Editing a minibinder against an Escherichia coli Tm-1-like protein

The target was the Tm-1-like ATP-binding domain-containing protein from Escherichia coli.

Target sequence: MKDTSNFVYIATTADTKGQELEYVRRLIAALNLPTRTVDLSTRRLPFDSPADIGPEDVARHHPAGADAVFCASRGQVIAAMATAFERFILTRRDIAALLGLGGSGGTAIITPAMQQLPIGLPKVMVSSMA

Starting binder sequence: MKREELRRRYRKYLMMAKPALEAFPEIDPDPEVEVEFYWGNRPKAKLEVKVSRENLEDVREKLRELGEELFEEILEEEE

All structures and outcomes described here were computed, and none was measured in an experiment.

The first candidate was K12L+N41R. Binder Lys12, in the first helix, lay against target Leu33, while loop residue Asn41 grazed target Gln115. Predicted affinity rose sharply, and this became the current lead. Leu12 added target Pro122, and Arg41 only brushed target Gln115 and Gln116. Leucine may suit that nonpolar patch better than lysine, though neither edit was tested alone.

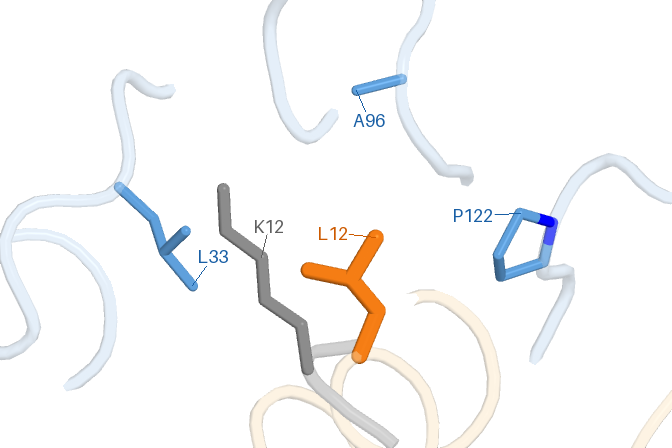
K12L beside target Leu33, Ala96 and Pro122, with the old side chain gray, the new one orange and target residues blue. Dashes in these pictures mark polar contacts in a single prediction; the text follows the consensus of the predictions, so the two can differ.

Next came I27F+Y38W. The binder's helical Ile27 touched target Gln19 and Glu20; its first-strand Tyr38 met target Met114 and Lys123. The pair was predicted to be advantageous and was kept. Phe27 also reached target Tyr23, and Trp38 added target Thr111 and Gln115 while preserving a backbone hydrogen bond to Lys123. The larger aromatics probably covered more surface.

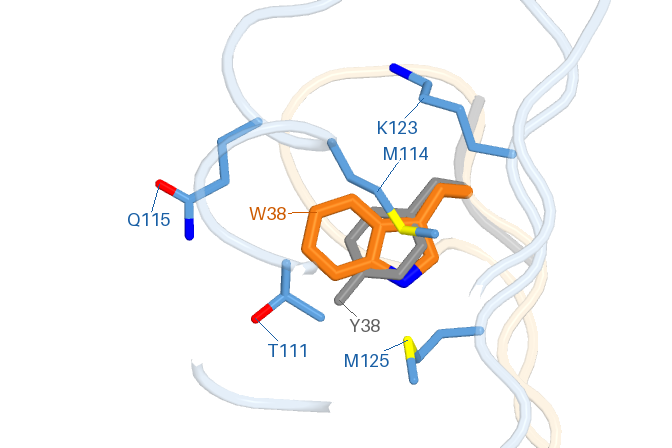
Y38W among target Thr111, Met114, Gln115 and Lys123.

E34Q+E36M changed two strand glutamates whose backbones paired with target Ser127 and Met125. It scored below the current lead and was dropped. Both backbone bonds survived, and binder Met36 gained contact with target Met125, so the contacts do not explain the decline.

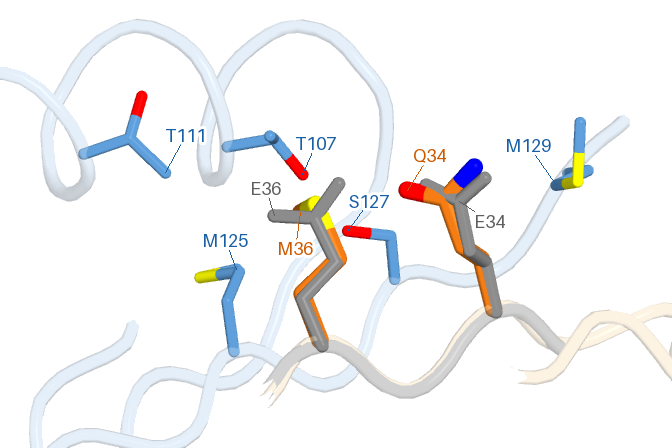
E34Q+E36M near target Met125, Ser127 and Met129.

In R9K+M15D+F37L, the binder's helical Arg9 had engaged target Gly120 and Pro122, its Met15 target Leu31 and Leu33, and its strand Phe37 target Val124. The combination was predicted to be tolerated, leaving the current lead in place. Each replacement kept the same partners, suggesting some latitude at these sites.

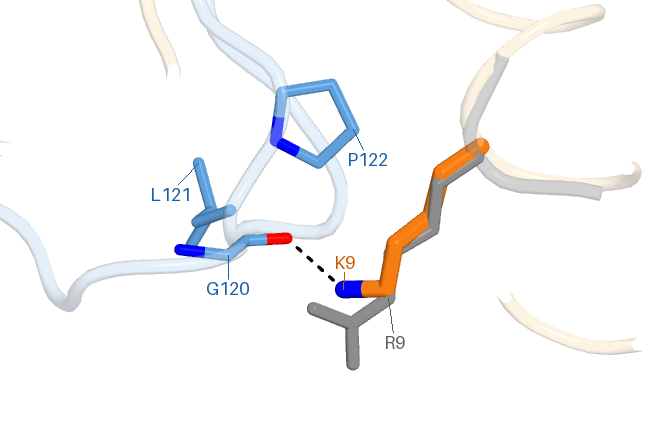
R9K alongside target Gly120, Leu121 and Pro122.

A20V+W39N replaced a helix alanine facing target Val126 and a strand tryptophan resting on target Ile119 and Gly120. Predicted affinity fell steeply. Binder Val20 added target Val24 and Leu101, whereas Asn39 hydrogen-bonded to target Gly120 but lost the tryptophan's packing. Crowding under the helix or loss of the large ring could have been responsible.

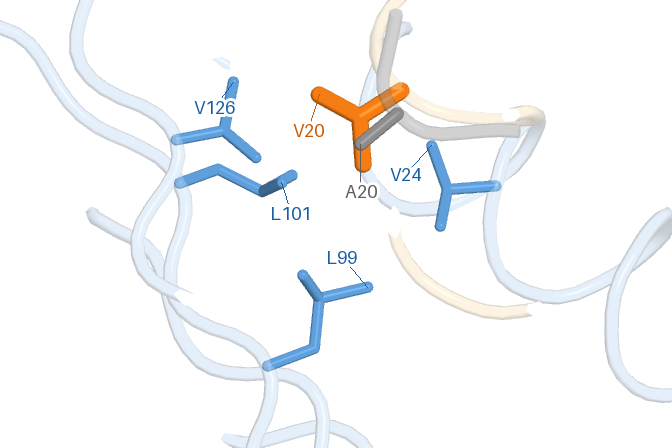
A20V among target Val24, Leu99, Leu101 and Val126.

M16F+E32Q followed. The binder's helical Met16 nestled among target Val8, Ala97, Leu99, Pro122 and Val124, and its strand Glu32 paired with the backbone of target Met129. This candidate was predicted to bind far worse. Phe16 found target Leu33 but left Leu99, Pro122 and Val124, while binder Gln32 kept its backbone bond. A rigid ring probably could not follow methionine into the pocket.

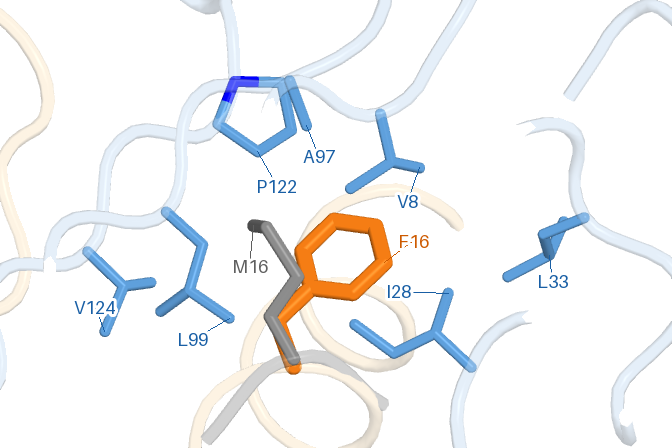
M16F with target Val8, Leu33, Ala97, Leu99, Pro122 and Val124.

R9K+P19A+D28E involved the arginine by target Gly120, a helix proline against target Val24, Leu27 and Ile28, and a loop aspartate near the like-charged target Glu20. It scored above the current lead and replaced it. Binder Lys9 kept the hydrogen bond to Gly120, and Ala19 kept the proline's partners. Glu28, though still near target Glu20, formed a salt bridge with target Lys17. The longer acid's reach and a more regular helix without proline are both plausible contributors.

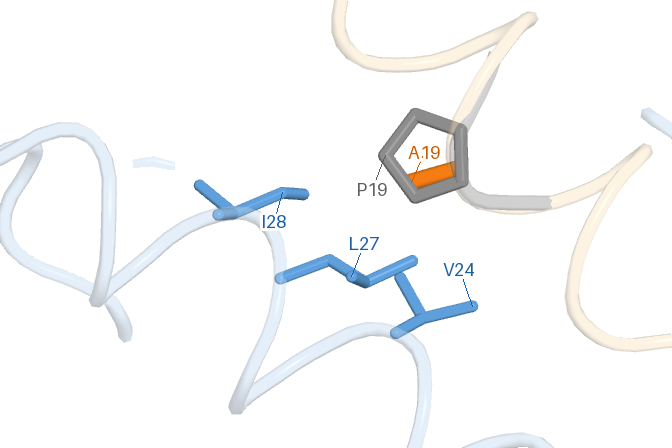
P19A facing target Val24, Leu27 and Ile28.

M16F+E34Q altered the binder's pocket methionine and the glutamate paired with target Ser127. The edits were expected to hurt badly. Gln34 held its backbone bond, but Phe16 again lost target Leu99, Pro122 and Val124, this time with Ala97, and lay toward Ile28 and Leu33. Two similar results cast suspicion on phenylalanine, although it was never tested alone.

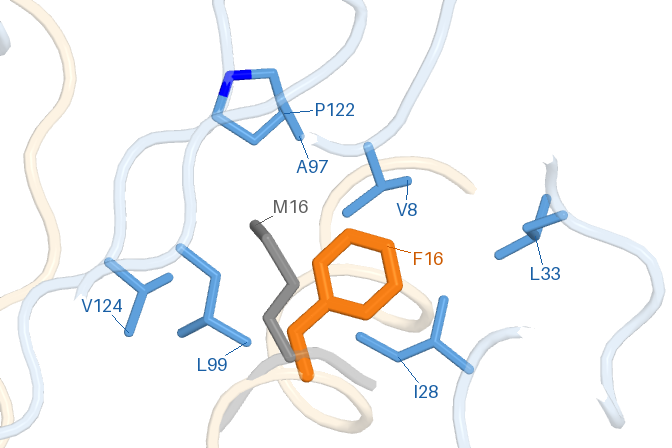
M16F amid target Val8, Ile28, Leu33, Leu99 and Val124.

Before A23S+F27L+G40W, the binder's helical Ala23 and Phe27 both touched target Glu20 and Tyr23, and its loop Gly40 made a backbone hydrogen bond to target Lys123. The set was predicted to be severely damaging. Ser23 retained its partners, Leu27 lost target Tyr23, and Trp40 traded the hydrogen bond for contact with target Ile119. Either loss might have mattered, since glycine can adopt loop conformations that bulky residues resist and leucine offers no aromatic face.

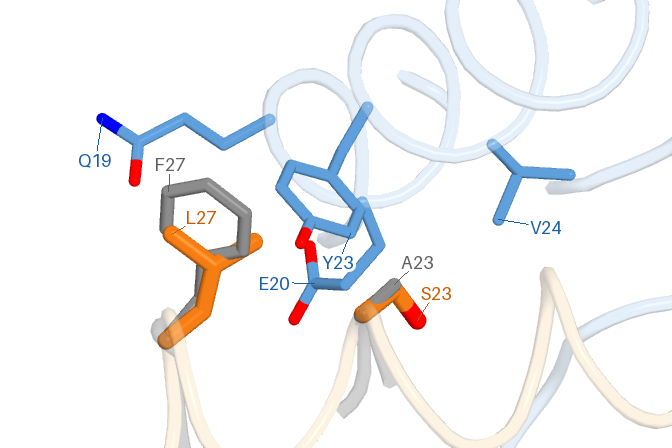
A23S+F27L beside target Gln19, Glu20 and Tyr23.

F27L+E28D edited the binder ring spanning target Gln19, Glu20 and Tyr23, and the acid bridging to target Lys17. It scored far below the current lead. Leu27 retained only target Glu20, and Asp28 had no lasting partner. Both side chains were apparently too short for this end of the site.

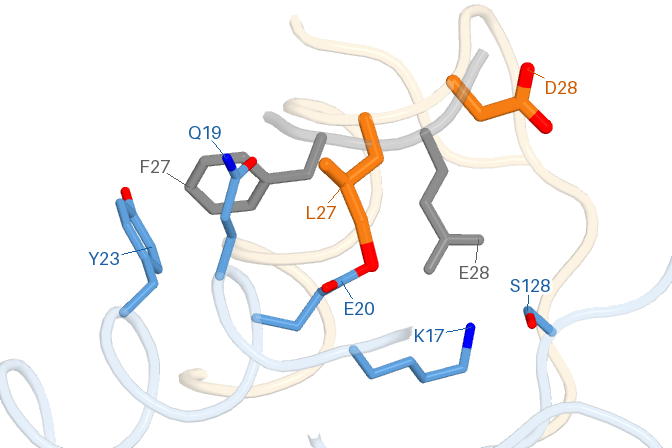
F27L+E28D with target Lys17, Gln19, Glu20 and Tyr23.

F24G+E26D changed two binder helix residues: Phe24, against target Leu101, Val126 and Ser128, and Glu26, against target Tyr23. A large fall in predicted affinity followed. Gly24 made no stable contact, and Asp26 only skimmed the tyrosine. Removing the ring likely left a gap, and glycine may also have loosened the helix.

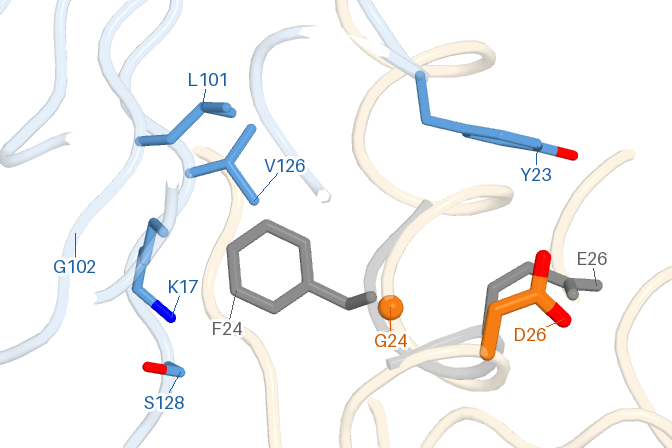
F24G+E26D near target Tyr23, Leu101, Val126 and Ser128.

A20N+A23G replaced two helix alanines, the first on target Val126 and the second on target Glu20 and Tyr23. The resulting design was predicted to bind much worse. Binder Asn20 added target Leu99, while Gly23 scarcely reached target Tyr23. Burying an amide or losing a methyl could each be costly; together with the earlier valine, this suggested little room at position 20.

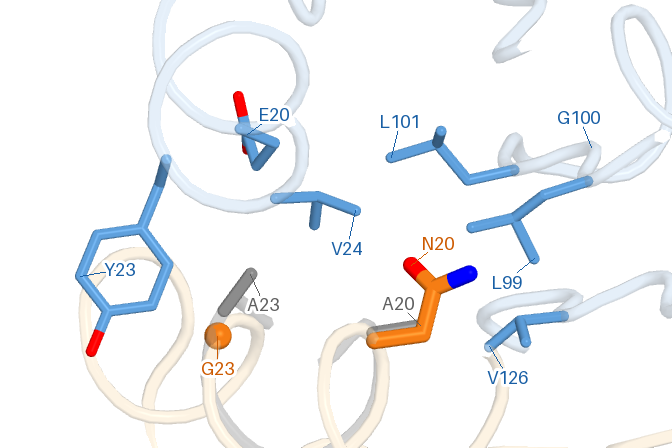
A20N+A23G facing target Glu20, Tyr23, Leu99 and Val126.

K9Q+F24M exchanged the lysine bonded to target Gly120 and the ring lying on target Leu101, Val126 and Ser128. Predicted affinity was essentially unchanged, and neither edit was kept. Binder Gln9 preserved the hydrogen bond, while Met24 retained only target Ser128. Methionine perhaps filled enough space where glycine could not, though the contacts alone would not suggest a tie.

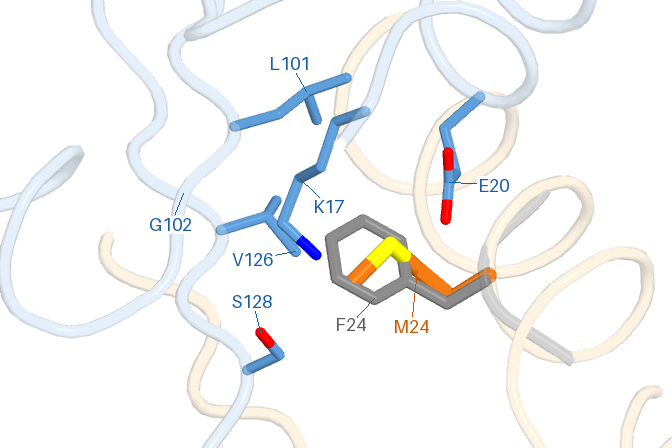
F24M beside target Leu101, Val126 and Ser128.

In L12T+E48R, binder Leu12 had touched target Leu33 and Pro122, while Glu48, on the binder's second strand, had no persistent partner. These edits were expected to help and joined the current lead. Thr12 kept only target Pro122, and Arg48 reached target Met129. Arginine's long side chain may have extended the interface, and a large hydrophobic residue seemed dispensable at position 12.

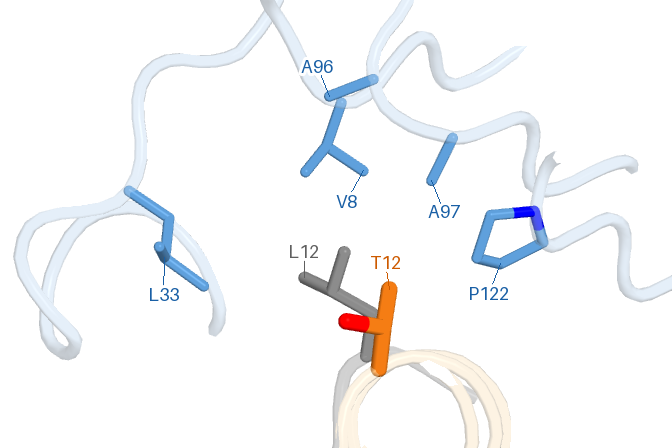
L12T near target Leu33, Ala97 and Pro122.

E28R+F37R substituted the binder glutamate paired with target Lys17 and the phenylalanine covering target Val124. Together they were predicted to be highly damaging. Arg28 formed a salt bridge with target Glu20 but sat near the positive Lys17, and binder Arg37 made only glancing contact with target Lys123 and Val124. Repulsion, lost nonpolar packing or both presumably outweighed the new bridge.

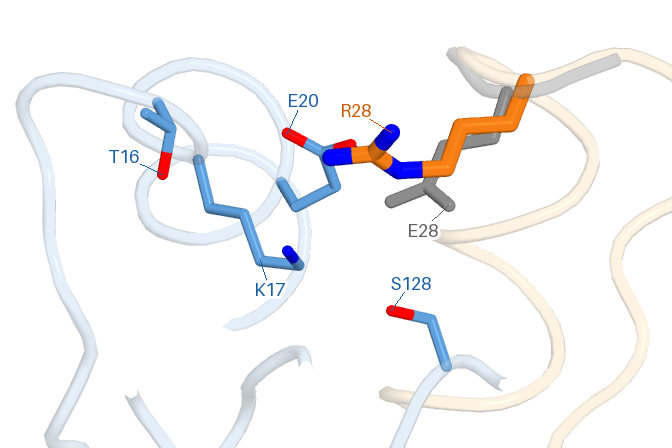
E28R with target Lys17 and Glu20.

Y13F+F27Y removed a hydroxyl from a helix ring touching target Pro122, Lys123 and Val124, and added one to the ring against target Gln19, Glu20 and Tyr23. The candidate scored about level with the current lead and was not adopted. Both rings kept their partners, so the hydroxyls appeared to matter little.

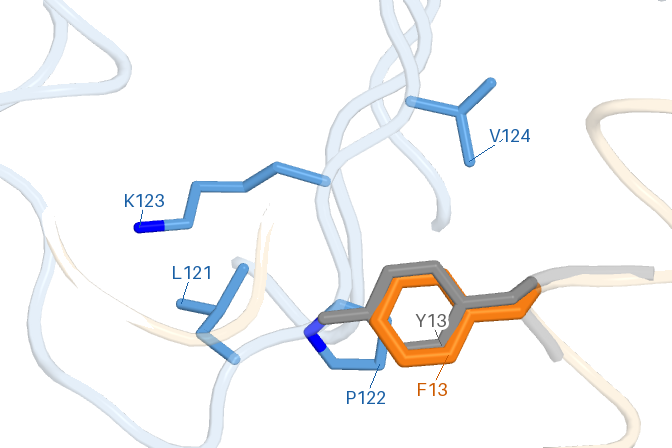
Y13F alongside target Pro122, Lys123 and Val124.

The best design overall carried R9K+K12T+P19A+I27F+D28E+Y38W+N41R+E48R. It was predicted to bind far better than the starting binder, with a confidently modelled interface.

Final binder sequence: MKREELRRKYRTYLMMAKAALEAFPEFEPDPEVEVEFWWGRRPKAKLRVKVSRENLEDVREKLRELGEELFEEILEEEE

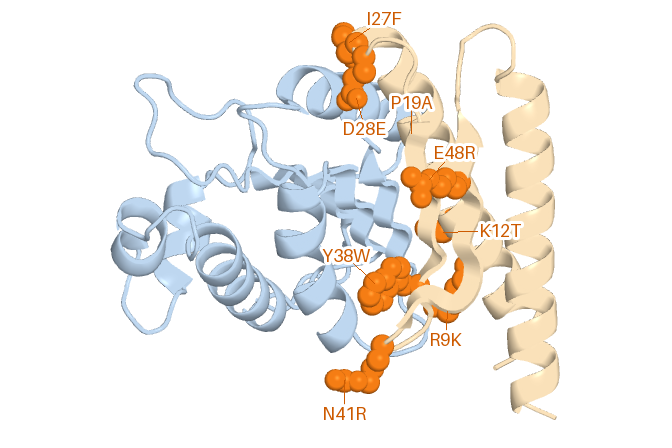
The final complex, with the target pale blue, the binder pale orange and side chains that differ from the start as orange spheres.

Although edits always came in groups, the predictions favored a consistent arrangement. Binder positions 32, 34, 36 and 38 paired through their backbones with the target from Met129 to Lys123, while the helix covered the neighboring hydrophobic surface. In that helix they favored flexible methionine at 16, small alanines at 19, 20 and 23, a bulky nonpolar residue at 24 and an aromatic ring at 27, followed by glutamate at 28 to reach target Lys17. Position 13 accepted tyrosine or phenylalanine, and 9 accepted several long hydrogen-bond donors. Beyond the helix, the favored designs had a nonpolar residue at 37, tryptophans at 38 and 39, glycine at 40 and arginines at 41 and 48. The predictions disfavored candidates with a ring at 16, larger residues at 20 or 40, glycine at 23 or 24, leucine at 27, arginine at 28 or 37, or asparagine at 39.